Client: An arginine on a helix of my target, a GNAT family N-acetyltransferase from Bacillaceae, lies against a tyrosine, a tryptophan and a valine of my nanobody. What holds this interface together?

Target: MELTIRYQVINRFPTSDEYVRLCSSVGWNNMNFSVAEKAIRQSIYATVVSYGDEIIGMARIVGDGAMYFYIQDFVVHPLHQGKGVGKMLMNQLLSYLKEHAPTQAFIGLFATEAGSHLYKQFGFKPPGDMNGMFRLTPIES

Starting nanobody: QVQLVESGGGLVQAGGSLRLSCAASGSTVSKTYTGWYRQAPGKQRELVAAIWKSGIAEYADSVKGRFTLSRDNAKNTVYLQMNSLKPEDTAVYYCNVVDKRSYWGQGTQVTVSS

Co-folded model of the target and the binder:
Amino acid sequence: MELTIRYQVINRFPTSDEYVRLCSSVGWNNMNFSVAEKAIRQSIYATVVSYGDEIIGMARIVGDGAMYFYIQDFVVHPLHQGKGVGKMLMNQLLSYLKEHAPTQAFIGLFATEAGSHLYKQFGFKPPGDMNGMFRLTPIES
Amino acid sequence: QVQLVESGGGLVQAGGSLRLSCAASGSTVSKTYTGWYRQAPGKQRELVAAIWKSGIAEYADSVKGRFTLSRDNAKNTVYLQMNSLKPEDTAVYYCNVVDKRSYWGQGTQVTVSS
């Protein structure tokens, strides 16, 4: 019989090693990890989920702390998916936003097909008559 | 510079066993996370087993009870013991070590005939 090990939400930033491990576990191997420490420190908020001594989930919020709050790097380790961890992360992020975001602040994210179901459950809407668009550096003239 | 070399793949009858090895250099397996992934033709790469920095091993449901991870710190190697193999286990198997960066081996083919 396995001892009862609980998922715990922890109100802290991931370390760079935790960040790279979680991103790699879900196939995000093309990210520029050389700037991860700076990126993490520039987050408005971040949270992790532990299982025993191991960090198996994370999410962070980036933006200006006033008008724009973007959820980024929302990751659950594959061997812990389908076990409610994503809802735990989302609840923690929204709890933070309820307490700290000014009225009418924009909360945004890019959703994968697989993740959009969860985000809709928490009140996120597709953009209607707007589109999300992205581009990567470097900028070529 | 971290390098990973997988070995131990091959052809085996259903019900048989294989032991895969992931030998590391430039990184210490006893202090790092190692994940074993597999990719069958036309399918996405999937994580089948991981051994955490602490030494705790975890497994996907599809292999739990049949696959066992272990580390040999003296040889700086992680092993994946695969027992009771099924045709569905046929895939290229890759080890992944995360040590400040994400490193992958070249892959080793496992083929399980019915």
């Amino acid at each position: 019989m396995e001892l009862t090990i609980r998922y715990q939400v922890i109100n802290r930033f991931p370390t760079s090693d935790e960040y790279v491990r979680l991103c790699s576990s879900v196939g995000w191997n093309n990210m520029n990890f050389s700037v991860a420490e700076k990126a993490i420190r520039q987050s408005i908020y971040a949270t992790v989920v532990s299982y025993g001594d191991e960090i198996i989930g994370m999410a962070r919020i980036v933006g200006d702390g006033a008008m724009y709050f973007y959820i980024q790097d929302f990751v659950v380790h594959p061997l812990h998916q389908g076990k409610g961890v994503g809802k735990m992360l989302m609840n923690q992020l929204l709890s933070y936003l309820k307490e700290h975001a000014p009225t009418q602040a924009f909360i945004g994210l890019f959703a994968t097909e697989a993740g959009s179901h969860l985000y809709k459950q928490f009140g996120f809407k597709p953009p209607g008559d707007m589109n999300g668009m992205f581009r990567l550096t470097p900028i070529e003239s | 510079q971290v390098q990973l070399v997988e070995s131990g793949g091959g052809l085996v009858q259903a019900g048989g066993s294989l032991r895969l090895s992931c030998a590391a250099s430039g990184s210490t397996v006893s202090k790092t996370y190692t994940g074993w992934y597999r990719q069958a033709p036309g399918k996405q790469r999937e994580l089948v087993a991981a051994i955490w920095k602490s030494g705790i091993a975890e497994y996907a449901d599809s292999v739990k009870g049949r696959f066992t991870l272990s580390r040999d710190n003296a040889k700086n190697t992680v092993y994946l013991q695969m027992n009771s193999l099924k045709p569905e286990d046929t895939a290229v198997y890759y080890c992944n070590v995360v040590d400040k960066r994400s490193y992958w081996g070249q892959g080793t083919q496992v083929t399980v005939s019915s």

Consultant: The complexes are modelled and every binding outcome is predicted from them, so nothing here is measured. Numbering runs sequentially along each chain, without an antibody scheme.

That arginine is R21. Binder Y33, in CDR1, rests against target R21 and H77 and hydrogen-bonds to H77. In CDR2, W52 covers target R21, E54, I56 and H77, while S54 and E58 hydrogen-bond to target E54 and H80 respectively. In CDR3, V98 meets target V20 and R21, and S102 hydrogen-bonds to target S24 and N29. Framework L47 lies against target P78 and L79, and W104 against target N29.

Client: The first trial is Y33→W + R101→Y. It enlarges the ring on target R21 and H77 and replaces a CDR3 arginine that grazes target V20.

Consultant: It comes out behind the starting design in the prediction. The model finds no reliable binding arrangement, so there are no new contacts to read.

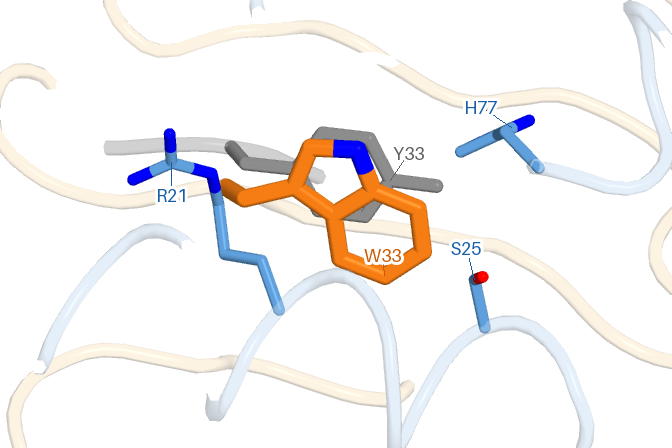
Y33→W beside target R21, S25 and H77, with the old side chain gray, the new one orange and target residues blue. The close-ups each come from a single predicted structure, whose polar contacts are dashed; the description keeps to bonds found in a majority of the models.

Client: And Y33→M + Y59→S? Y59, in CDR2, only brushes target L79.

Consultant: A predicted loss, again with uncertain placement. Methionine lacks tyrosine's ring and hydroxyl, which may matter at target H77.

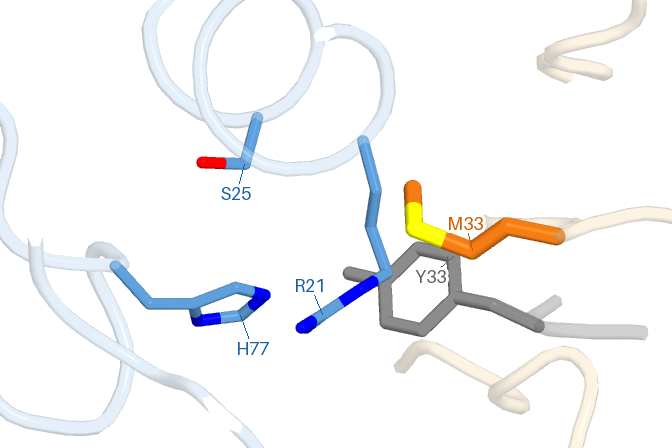
Y33→M beside target R21, S25 and H77.

Client: What about Y33→R + Y59→N + N96→K? N96, in CDR3, just reaches target S24.

Consultant: It is less likely to bind, by the model, and has no settled position. Added positive charge near target R21 could be unfavorable.

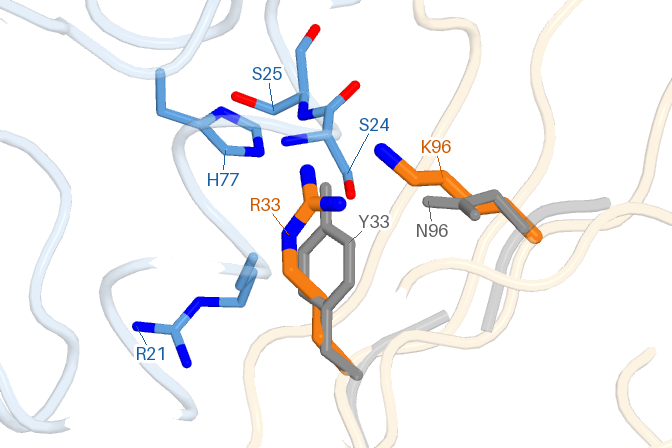
Y33→R + N96→K laid onto the earlier design's pose, with target R21, S24, S25 and H77.

Client: Next is Y33→W + S54→D + R101→V, which includes the serine hydrogen-bonded to target E54.

Consultant: This is expected to reduce affinity, and no dependable complex emerges. Tryptophan may be too bulky, and aspartate may repel target E54, but neither mutation is isolated.

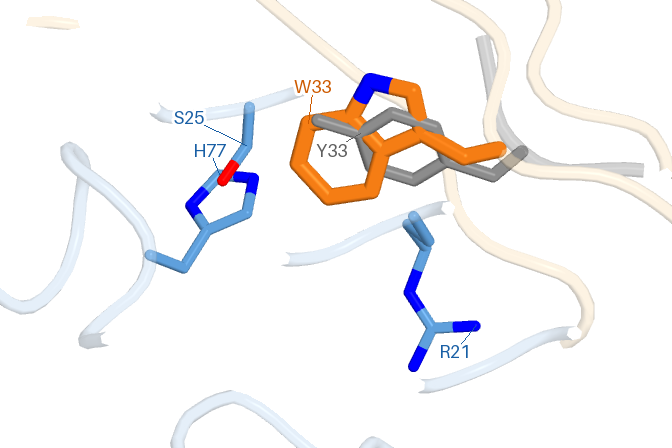
Y33→W laid onto the earlier design's pose, with target R21, S25 and H77.

Client: How does V29→I + W52→F + V98→I fare? V29, in CDR1, has no lasting target contact, while the other two both touch target R21.

Consultant: The prediction is about level, so the starting design remains the baseline, the best so far. F52 and I98 keep their predecessors' partners, suggesting that these similar side chains fit. Binder E58 trades its hydrogen bond to target H80 for contact with L79.

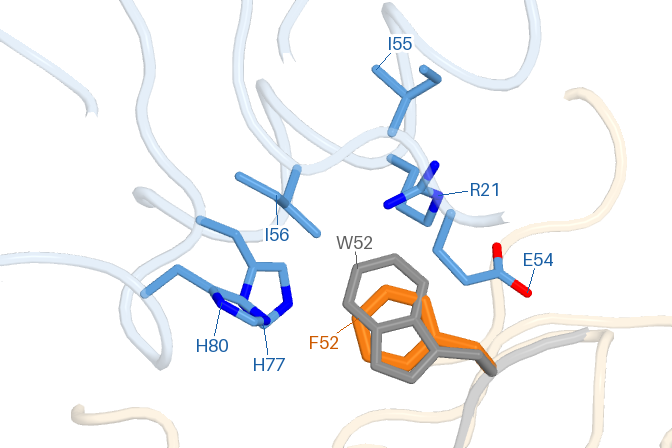
W52→F among target R21, E54, I56 and H77.

Client: Then W52→Y + Y59→L, changing the ring over target R21 and H77 and the light touch on target L79?

Consultant: A predicted loss, without a trustworthy pose. Since phenylalanine appears tolerated at 52, tyrosine's hydroxyl or the removal of Y59 is a likelier cause than ring size.

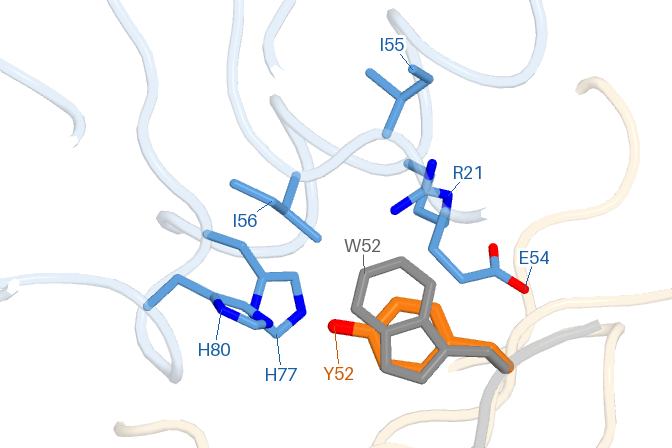
W52→Y among target R21, E54, I56 and H77.

Client: Now A50→V + I56→R, both in CDR2. A50 skims target H77 and L79, and the binder's I56 has no stable partner.

Consultant: A large predicted gain, and this becomes the baseline. V50 settles against target H77, while R56 lies along target Y51 and forms a salt bridge with E54. Valine plausibly fills spare room while arginine complements the acidic side chain, though their shares cannot be separated.

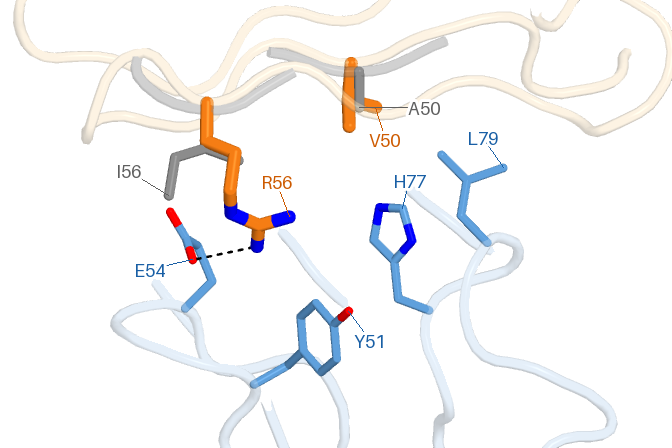
A50→V + I56→R with target Y51, E54, H77 and L79.

Client: What of K100→D + R101→N in CDR3? K100 grazes target D17 and V20, and R101 grazes V20.

Consultant: The pair is expected to enhance affinity and is carried forward. N101 rests on target F33, and D100 lightly touches target V20 and F33. Binder K53 gains a salt bridge to target D17, although V50 loosens from target H77. Less positive charge in CDR3 may suit this helix, which bears R21.

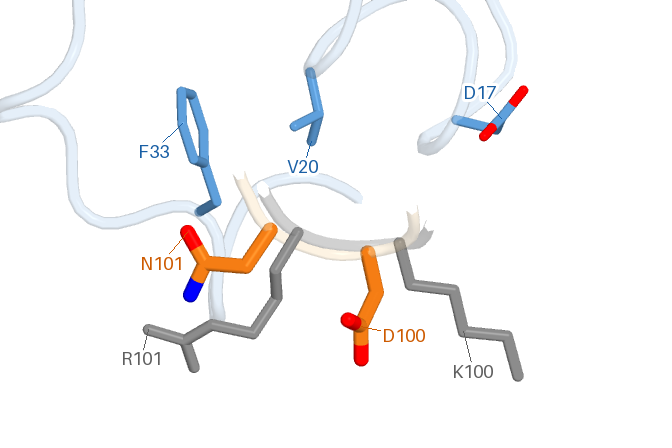
K100→D + R101→N with target D17, V20 and F33.

Client: K53→N + N101→M replaces that CDR2 lysine paired with target D17 and the asparagine on target F33. What happens?

Consultant: Predicted binding hardly moves, and the baseline stays. N53 hydrogen-bonds to target R21, and M101 still meets target F33. Binder E58 gains packing with target H80, and S102 a hydrogen bond to target N29. These may offset the missing salt bridge.

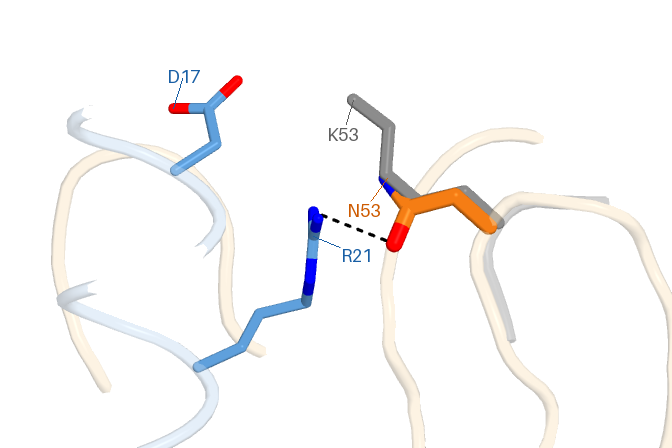
K53→N with target D17 and R21.

Client: And K53→P + A57→P + D99→N? Besides the same lysine, it changes A57 in CDR2, which has no regular contact, and D99 in CDR3, which brushes target D17 and V20.

Consultant: It comes out ahead in the prediction, and all three mutations join the baseline. P53 gives up the salt bridge and sits against target R21, while binder E58 gains contact with target L79. P57 and N99 add no contacts. The prolines may stiffen CDR2, and N99 removes a negative charge near target D17, but no single mutation can take the credit.

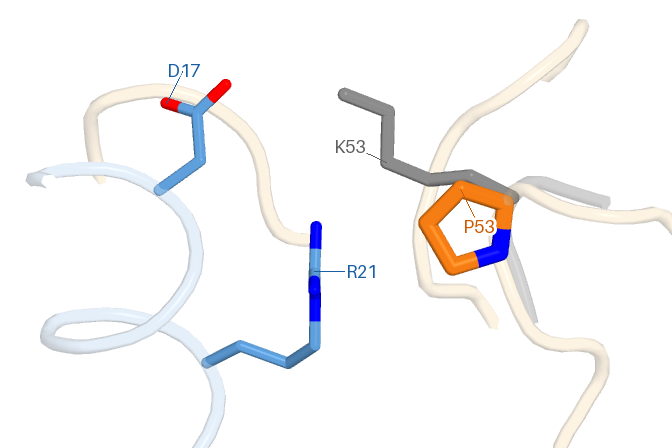
K53→P with target D17 and R21.

Client: Next, V98→M + N101→F, enlarging the valine on target V20 and R21 and the asparagine on target F33.

Consultant: Far less likely to bind, by the model. M98 keeps target R21 but shifts from V20 to S24, F101 finds no steady partner, and binder E58 leaves target L79. The extra bulk may displace CDR3.

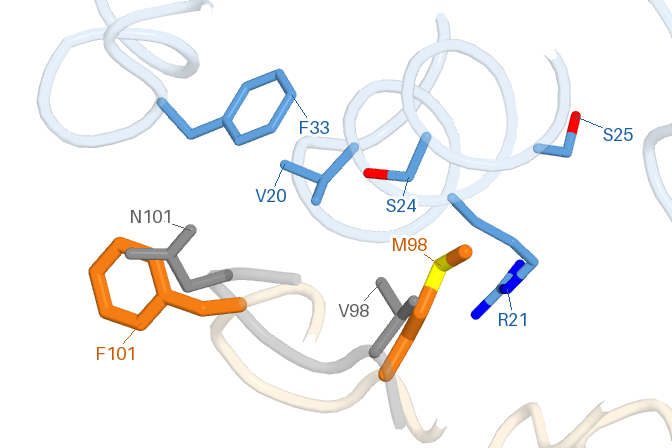
V98→M + N101→F with target V20, R21, S24 and F33.

Client: What about V98→L + D100→N? That is the same valine, plus an aspartate skimming target D17, V20 and F33.

Consultant: A large predicted loss. L98 retains target V20 and R21, but N100 has no lasting contact. Binder S102 and W104 lose hydrogen bonds to target S24 and N29, and E58 slips off target L79. Position 98 may prefer branching near the backbone, as in valine and isoleucine, though it never changes alone.

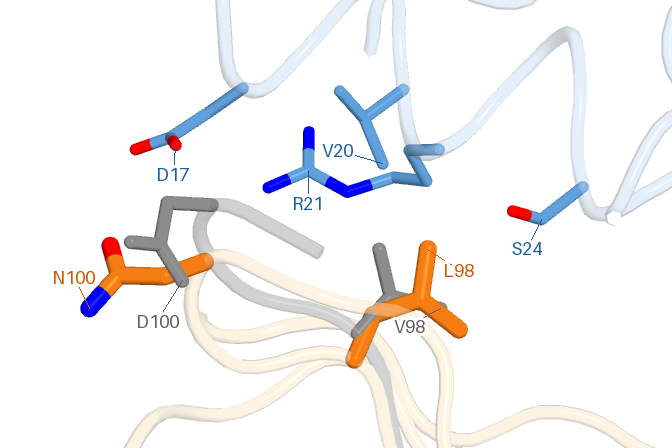
V98→L + D100→N with target D17, V20, R21 and S24.

Client: Then V50→L + R56→N? V50 now only grazes target H77 and L79, and R56 pairs with target E54.

Consultant: This falls behind in the prediction. L50 reaches target L79, and N56 makes a hydrogen bond to target E54 in place of the salt bridge. Losing the charge may cost more than leucine returns.

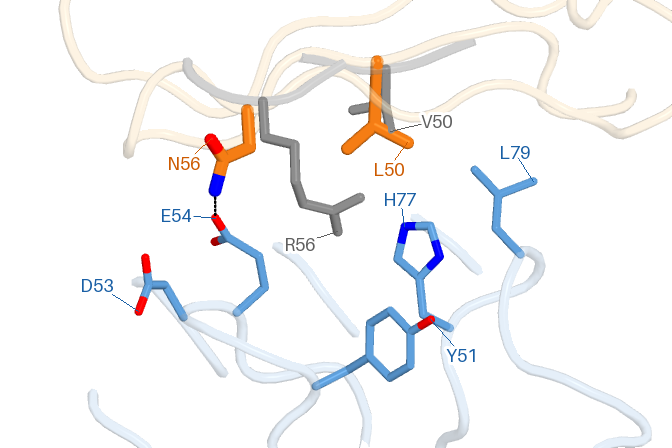
V50→L + R56→N with target Y51, E54, H77 and L79.

Client: How about Y33→L + W52→F + P53→R? All three old residues lean on target R21.

Consultant: It is expected to reduce affinity sharply, and the binder's placement is unresolved. Given phenylalanine's earlier showing, I suspect the missing ring at 33 or the new positive charge near target R21.

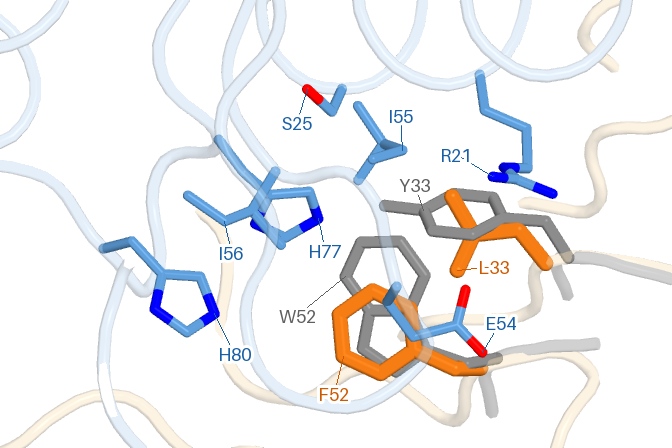
Y33→L + W52→F with target R21, E54, I56 and H77.

Client: And Y33→L + W52→E, replacing both rings that meet target R21 and H77?

Consultant: The predicted loss is large, with no convincing complex. Aromatic packing is probably missed, and glutamate could repel target E54.

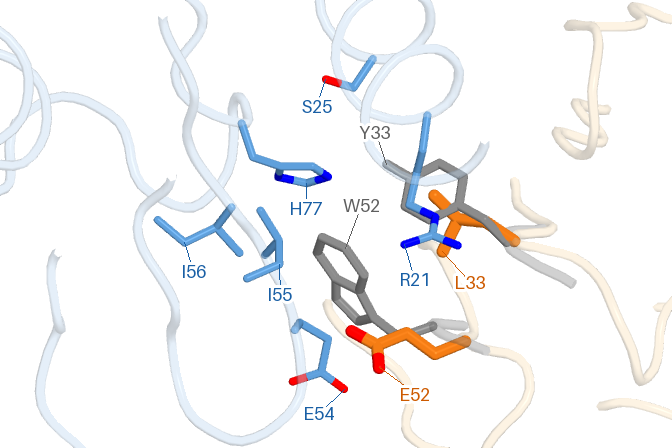
Y33→L + W52→E laid onto the earlier design's pose, with target R21, E54, I56 and H77.

Client: R56→K + D100→G changes the arginine paired with target E54 and the aspartate near target D17. Where does it land?

Consultant: About even in the prediction, so the baseline holds. K56 loses the salt bridge and merely brushes target I5 and Y51, and binder E58 leaves target L79. Possibly in compensation, the G100 backbone hydrogen-bonds to target D17 and binder S102 meets target F33.

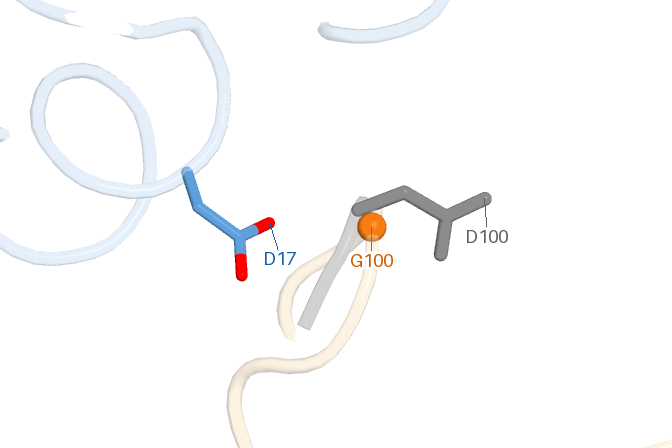
D100→G with target D17.

Client: What about P53→I + Y59→D? P53 sits against target R21, and Y59 just reaches target L79.

Consultant: The model makes it less likely to bind. Both new residues keep those contacts, but binder W52 loses its packing with target R21. Proline may help position the neighboring tryptophan, although D59 could also be responsible.

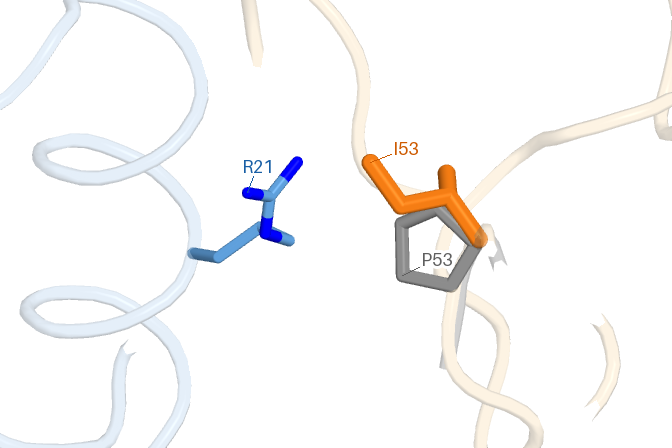
P53→I with target R21.

Client: Which design is best overall?

Consultant: The baseline from the tenth trial, which is far ahead of the start in the prediction and has a confidently modelled interface. It carries A50→V + K53→P + I56→R + A57→P + D99→N + K100→D + R101→N.

Final nanobody: QVQLVESGGGLVQAGGSLRLSCAASGSTVSKTYTGWYRQAPGKQRELVAVIWPSGRPEYADSVKGRFTLSRDNAKNTVYLQMNSLKPEDTAVYYCNVVNDNSYWGQGTQVTVSS

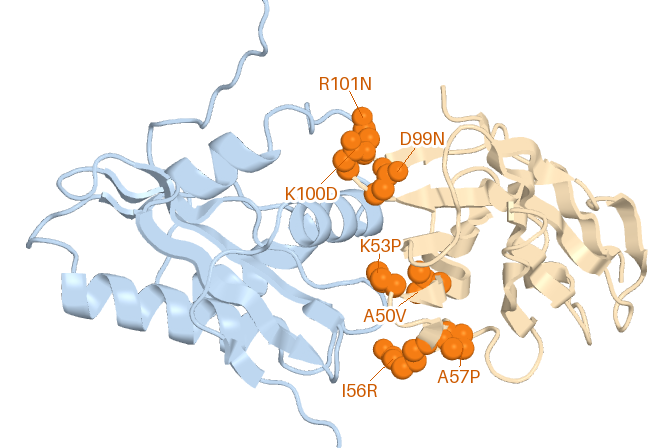
The whole final complex, with the target pale blue, the binder pale orange and side chains that differ from the start as orange spheres.

Client: So what does this target want from a binder?

Consultant: The predictions favor aromatic rings against target R21 and H77: tyrosine at binder position 33, and tryptophan or perhaps phenylalanine at 52. They favor valine at 98 against target V20 and R21, with isoleucine apparently tolerated. Around that core, they favor valine at 50, proline at 53, a positive side chain at 56 near target E54, and asparagine or perhaps methionine at 101 on target F33. Binder L47 and E58 cover the target loop from P78 to H80, while S102 and W104 hydrogen-bond to target S24 and N29.

Because the mutations come in groups, these preferences are inferences. With that caution, the predictions argue against replacing binder Y33 or Y59, putting leucine or methionine at 98, or placing acidic side chains beside target E54.